# Nanobody variants against a rhodanese-related sulfurtransferase

The target, a rhodanese-related sulfurtransferase from Actinomycetes: MTARIGRDELKAAIDAGTVTVVDALGGEYYAKQHLPGAVPLVAADVDAQAPALLPDRGAAIVTYCSNPACPNSGQVADRLTALGYTHVRKYREGIEDWVSAGLPTESA

The starting nanobody (both chains are numbered sequentially): QVQLQESGGGLVQPGGSLRLSCAASGFTVSNHPMSWVRQAPGEGREWVSVIYYGAGIKYYVDSVKGRFTIARDNVKNTLYLLMDSLKSDDTAVYYCAKYGLDADHKLRFYWGQGTQVTVSS

Structure prediction before any mutation:
């Protein structure tokens, strides 16, 4: 099972520049609103794109999607783990939790 | 019409320095993950460095850490790779790459044509 990270710990890690944040929604959702510094990567694209996008297999990576019912972040995390990424965590509450807490977002 | 044009390669002695440039058009470099990728003759592609936007996170492959610096200039819409302490193993064609959506909303890399770096005494 993919380890989890909560909102406040994730915010601190983003502010400190110690994690790479992966938006598992991508597409128009990512373009409209995403966590600060997030890179888009959807489950279908992980095998083809992750070696190039996330070349450090030891990096601290956090995946997220919309909310706890959204499967996308877990799917991306599982595929990354299968490819040998060793420090992958999931922000299970997702961007809805982030926005409801009044935290800043970016758009592309 | 995403376009990437690398320049700044050349012949240099070991220990020397070069600055590679990648002029971009059709998008804004600060809004996308940008990469430098190299390919030596007969070898596969190696992702040398990535710059992510937002918090300014950067990645470097271990063989170039402390020697190469990735940077971008938002005014000129240009990506740079500053290469110091060059070694013969750095000899390769260096490509600039952009990660982003295509017309079908799929994420892919867009590539430049490459610039040759040759390190020999």
């Amino acid at each position: 099972m993919t380890a989890r990270i909560g909102r406040d710990e994730l915010k601190a890690a983003i502010d400190a520049g110690t994690v790479t944040v992966v938006d598992a929604l991508g597409g128009e959702y990512y373009a409209k609103q995403h966590l600060p510094g997030a890179v888009p990567l959807v489950a279908a694209d992980v095998d083809a794109q992750a070696p190039a996008l996330l070349p450090d297999r030891g990096a601290a990576i956090v995946t997220y999607c919309s909310n706890p019912a959204c499967p996308n972040s877990g799917q991306v995390a599982d595929r990354l783990t299968a490819l040998g990424y060793t420090h992958v965590r999931k922000y299970r509450e997702g961007i809805e939790d982030w926005v409801s807490a009044g935290l800043p977002t970016e758009s592309a | 019409q995403v376009q990437l044009q690398e320049s700044g390669g050349g012949l240099v002695q070991p220990g020397g320095s070069l600055r590679l440039s990648c002029a971009a058009s059709g998008f804004t470099v600060s809004n996308h993950p940008m990469s430098w990728v190299r390919q030596a003759p007969g070898e596969g592609r190696e992702w040398v460095s990535v710059i992510y936007y937002g918090a300014g996170i950067k990645y470097y492959v271990d063989s170039v850490k402390g020697r190469f610096t990735i940077a971008r200039d938002n005014v000129k819409n240009t990506l740079y790779l500053l290469m110091d302490s060059l070694k013969s193993d750095d000899t390769a064609v260096y490509y600039c790459a952009k990660y982003g959506l295509d017309a079908d909303h799929k994420l892919r890399f867009y590539w430049g044509q490459g610039t040759q770096v040759t390190v020999s005494s």

Nothing here is measured: all structures and effects on binding are a model's predictions.

## 1. Y99Q and L107H

Compared with the starting nanobody, our first template, does the Y99Q/L107H version bind better?

No, predicted binding declines sharply. In the template's CDR3, Y99 hydrogen-bonds to the target's P40 backbone and rests against P40 and L53, while binder L107 also touches P40. The mutant cannot be placed reliably, and either mutation could be responsible.

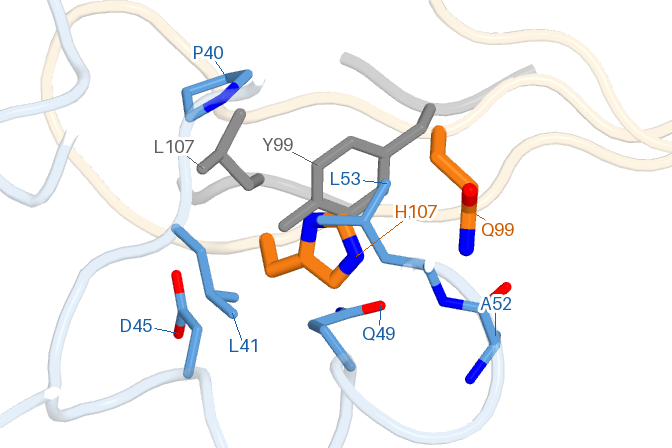
Y99Q and L107H overlaid on the template's pose near target P40, Q49 and L53, with old side chains gray, new ones orange and target residues blue. Only one of the repeated predictions is pictured each time, with dashes for its possible hydrogen bonds; the discussion ignores those that don't recur across predictions.

## 2. I57D and Y99L

What would you expect from applying I57D and Y99L to the binder?

Expect much weaker binding, with no dependable modelled complex. Aspartate brings charge to where CDR2's I57 meets the target's nonpolar V19, and leucine removes the binder's hydrogen-bonding Y99 ring. Both plausibly hurt.

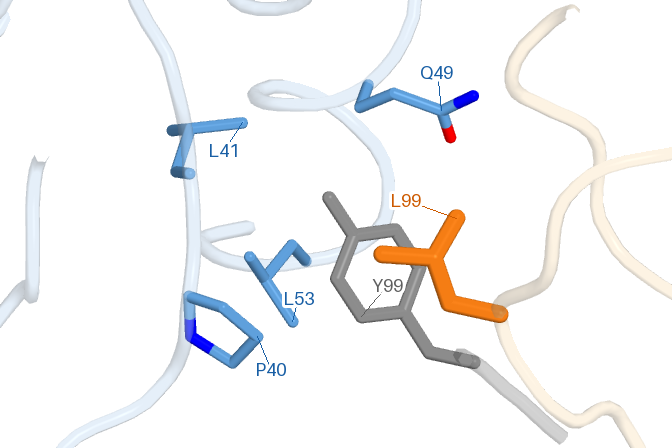
Y99L overlaid on the template's pose, beside target P40 and L53.

## 3. I57G and Y59W

Does the I57G/Y59W design retain less affinity than the template?

Yes, it is predicted to retain less, and its placement is uncertain. Glycine removes the side chain that covers target V19, while tryptophan enlarges the ring lying against target P55 and D56. Their effects cannot be separated here.

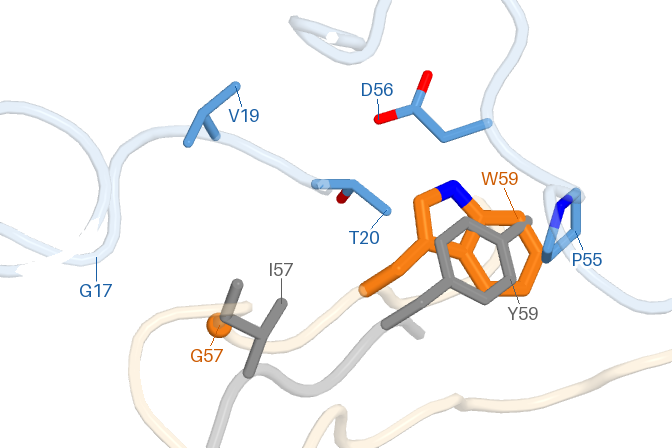
I57G and Y59W near target V19, P55 and D56.

## 4. Y52R

Does the Y52R version improve on the template's binding?

No, computed binding falls steeply, and no convincing pose emerges. The binder's Y52, in CDR2, touches target V39 and hydrogen-bonds to the L53 backbone. This largely nonpolar patch probably accommodates a charged arginine poorly.

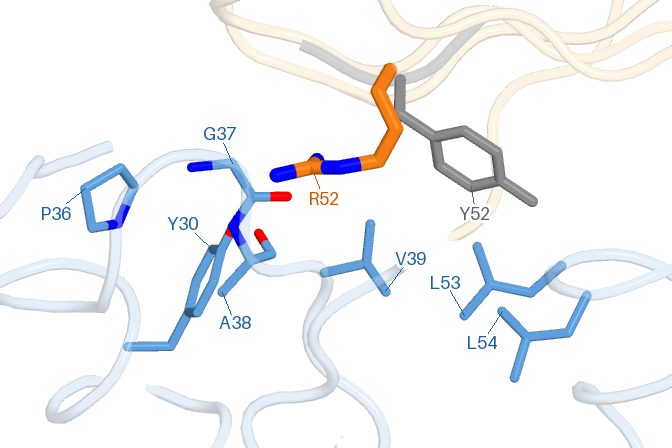
Y52R overlaid on the template's pose, near target V39, L53 and L54.

## 5. L101S and F109N

What should happen if the binder takes L101S and F109N?

Expect far weaker binding. In the template, these CDR3 residues lie against target G27 and A52 respectively. Smaller, polar side chains would likely cover those spots less well, though the mutant gives no trustworthy pose to check.

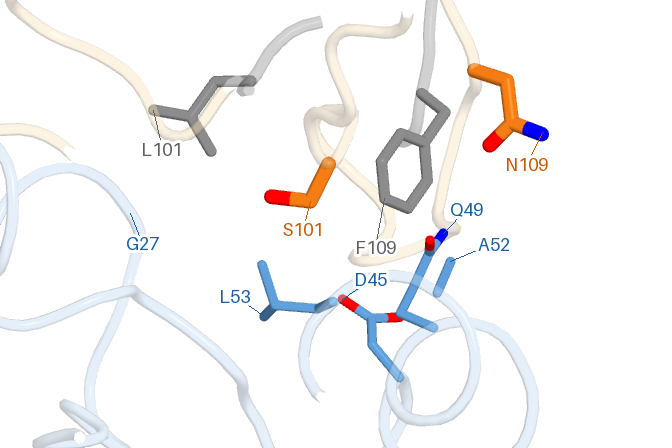
L101S and F109N overlaid on the template's pose, near target G27, A52 and L53.

## 6. G54R and H105Y

Does the G54R/H105Y design hold less affinity than the template?

No, it is predicted to hold more. Binder G54 has no steady partner, whereas R54 reaches the target's P36 and G37 and forms a salt bridge with its E106. In CDR3, H105 touches only target E28, while Y105 spans G27, E28 and A31.

Charge pairing and broader coverage may both help, even as a couple of contacts elsewhere slip. This design becomes the template.

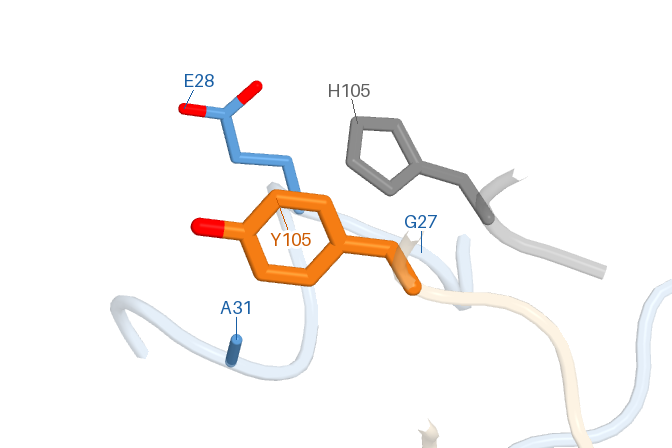
H105Y beside target G27, E28 and A31.

## 7. L107A

Compared with the new template, does L107A improve binding?

Yes, predicted binding improves greatly. Binder L107 leans on target Q49. Alanine instead touches target P40 and hydrogen-bonds to Q49 through its own backbone. The binder's P33 and Y99 regain contact with target V39 and P40 respectively, and its L101 reaches target A31.

A smaller side chain apparently lets CDR3 settle more snugly. L107A joins the template.

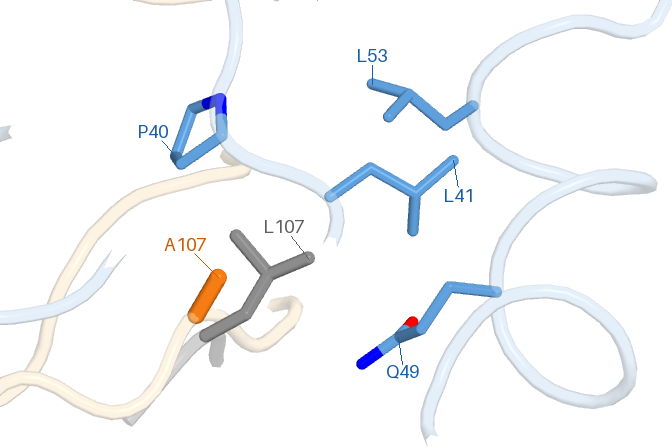
L107A near target P40 and Q49.

## 8. Y52R

What would you expect from Y52R on this template?

Expect weaker binding, most likely. Binder Y52 now lies against target T20 and still bonds to the L53 backbone. Arginine touches and hydrogen-bonds to T20 but drops the L53 bond. The binder's P33 also loses target V39 and L53, and its I57 loses target V19, suggesting that arginine disturbs the surrounding nonpolar packing.

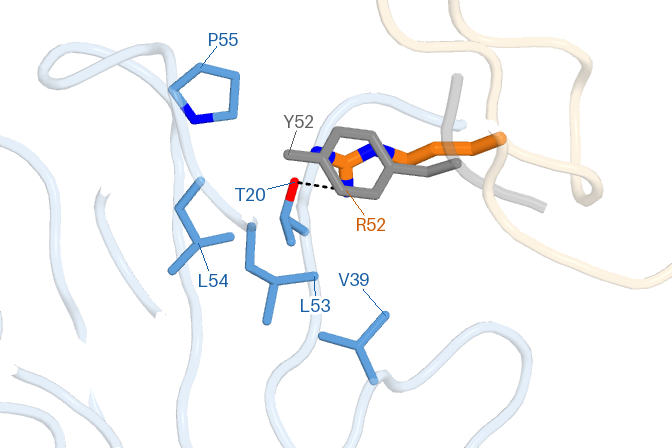
Y52R among target T20, V39 and L53.

## 9. Y53D and I57V

Does the Y53D/I57V design retain less affinity than the template?

No, modelled affinity is about the same. Binder Y53 touches target G37 and hydrogen-bonds to E106, whereas aspartate puts a like charge beside that glutamate. Valine keeps target G17 but loses V19. These contacts look poorer and do not explain the even result. The template stays.

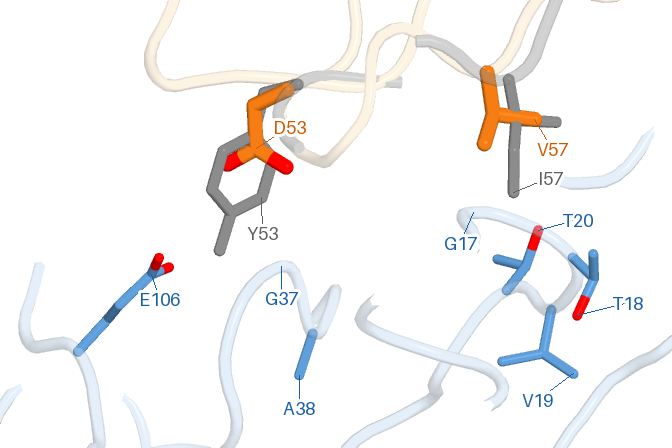
Y53D and I57V near target G17, V19, G37 and E106.

## 10. I57M and L101E

Does the I57M/L101E version bind better than the template?

No, predicted binding declines. Methionine keeps target G17 and V19 and adds T20. Glutamate keeps target P40 but trades leucine's contacts with Y30 and A31 for a hydrogen bond to the G27 backbone. Binder A107 also loses its bond to target Q49. The new polar contact may not repay the lost hydrophobic cover, although I57M could contribute.

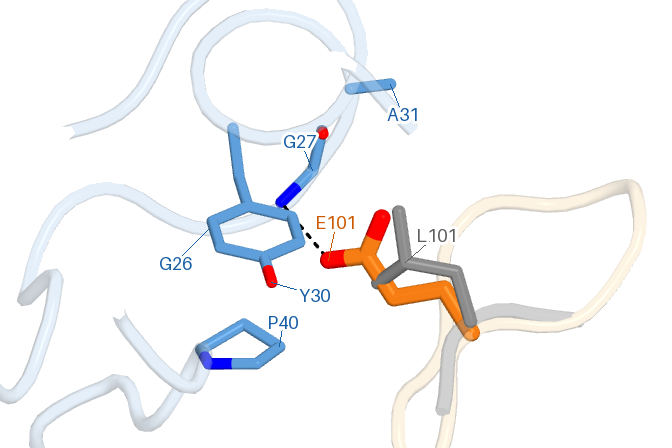
L101E among target G27, Y30, A31 and P40.

## 11. Y59T and R108L

What would you expect if the binder carried Y59T and R108L?

Expect much weaker binding. Binder Y59 covers target P55 and D56, while threonine reaches only P55. Binder residue 108 merely grazes target Q49, before and after. The lost ring is a plausible cause, but R108L might alter CDR3, where neighbouring F109 loses target Q49.

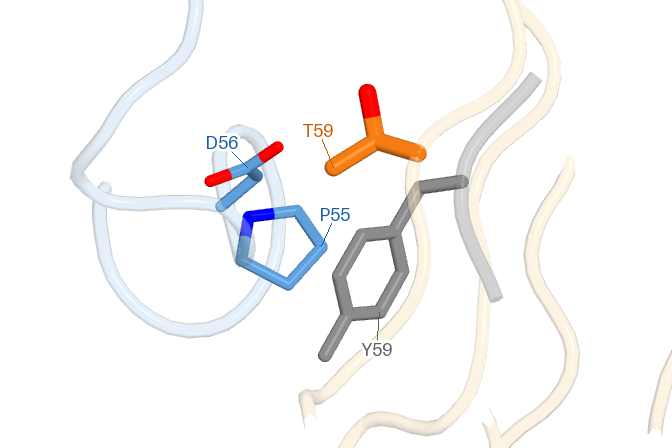
Y59T beside target P55 and D56.

## 12. Y99V and L101M

Does the Y99V/L101M design keep less affinity than the template?

Yes, far less by prediction, and its binding mode is unresolved. Valine cannot supply tyrosine's side-chain bond to the target's P40 backbone, and methionine replaces a leucine fitted against target Y30, A31 and P40. Every design replacing binder Y99 fares badly, though always alongside another mutation.

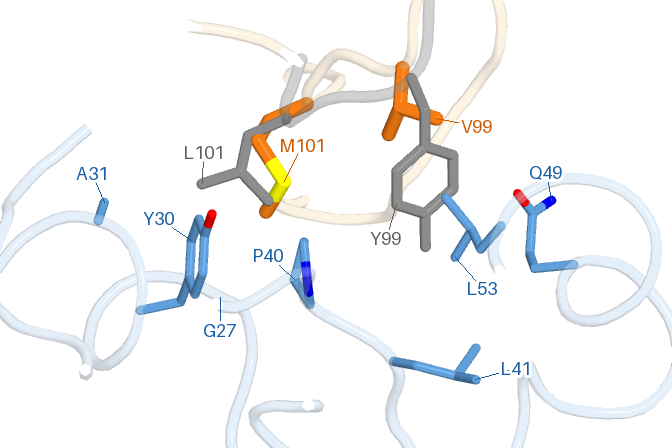
Y99V and L101M near target Y30, A31, P40 and L53.

## 13. Y53P and Y59W

Against the template, does the Y53P/Y59W version show improved binding?

Yes, computed binding improves greatly. Proline gives up the hydrogen bond to target E106 but keeps G37 and adds V39, and may stiffen CDR2. Tryptophan offers a broader ring to target P55 and D56, and binder Y52 gains target L54.

Both mutations enter the template, their shares of the gain unknown. Tryptophan's acceptance here casts suspicion on I57G in design 3.

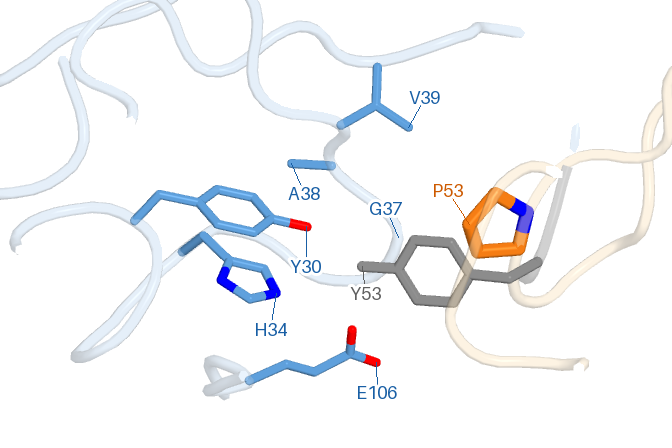
Y53P near target G37, V39 and E106.

## 14. W59K

What should follow if W59K is applied to this template?

Expect weaker binding. Lysine forms a salt bridge with target D56 but abandons P55, and binder P53 loses target G37. A ring against the target's proline seems worth more than a charge pair here, perhaps because water competes for the charges.

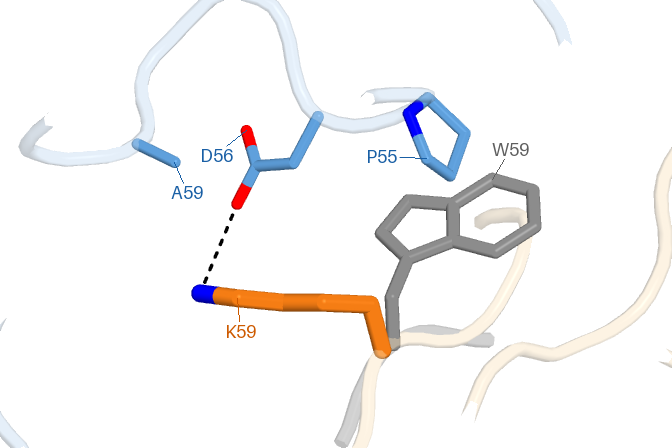
W59K beside target P55 and D56.

## 15. I57L and F109M

Does the I57L/F109M design retain less affinity than the template?

Yes, predicted affinity is lower. Leucine preserves the contacts with target G17 and V19. Binder F109, however, sits against the target's helical A52 and L53, while methionine only brushes A52. That points toward the lost ring without isolating it.

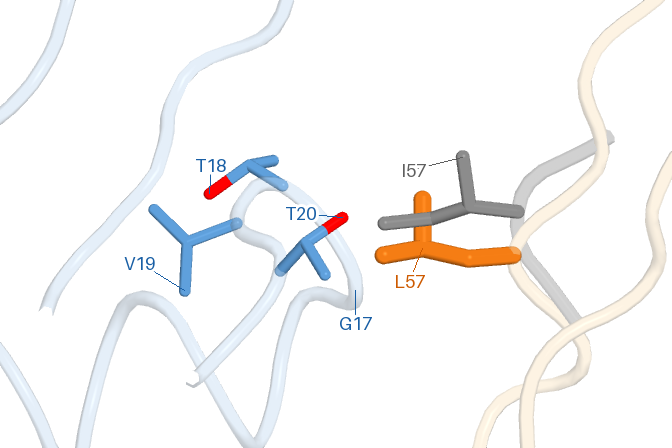
I57L near target G17 and V19.

## 16. Y52M and A55S

What would you expect from Y52M with A55S?

Expect roughly unchanged binding. Methionine loses tyrosine's bond to the target's L53 backbone and only skims T20, V39, L53 and L54. Serine sits more firmly against target G17 than alanine does, and binder I57 gains target T18, which may compensate. The template stays.

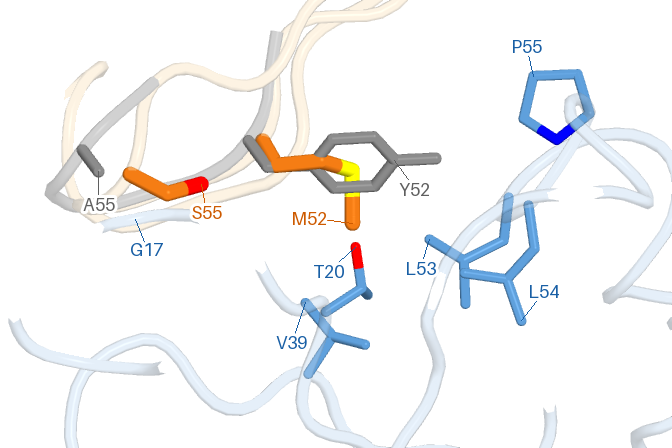
Y52M and A55S near target G17, T20, L53 and L54.

## What the predictions favor

The best overall is design 13, which carries Y53P, G54R, Y59W, H105Y and L107A and is predicted to bind far better than the start.

Its sequence: QVQLQESGGGLVQPGGSLRLSCAASGFTVSNHPMSWVRQAPGEGREWVSVIYPRAGIKWYVDSVKGRFTIARDNVKNTLYLLMDSLKSDDTAVYYCAKYGLDADYKARFYWGQGTQVTVSS

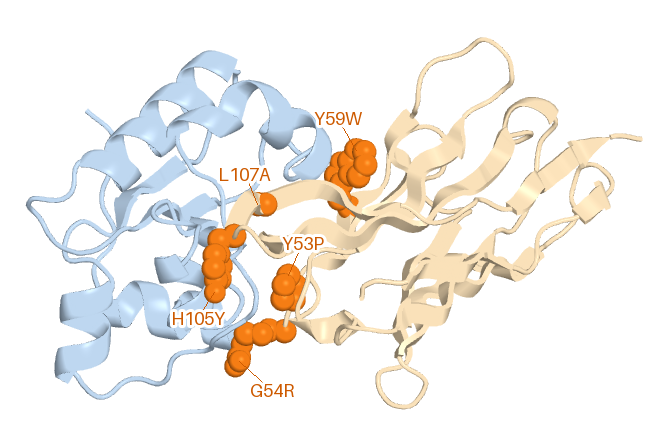
The final complex, with the target pale blue, the binder pale orange and side chains that differ from the start as orange spheres.

The predictions favor close, mostly nonpolar coverage of this target, with a few well-placed polar bonds. In CDR3, that means Y99 bonding to the target's P40 backbone, L101 against target Y30 and A31, Y105 across target G27, E28 and A31, and F109 on target A52 and L53. These preferences come from paired mutations; the benefit of a small alanine at binder position 107 is shown on its own.

In CDR2, they favor a large aromatic at 59 over target P55, proline at 53 against target G37 and V39, arginine at 54 paired with target E106, and isoleucine at 57 beside target G17 and V19. Position 52 suits tyrosine, with methionine tolerated alongside A55S.

They argue against arginine at binder position 52 and lysine at 59, even though each forms a new polar bond. Less certainly, they discourage removing the rings at 99 and 109, putting polar residues at 101, or placing glycine or aspartate at 57.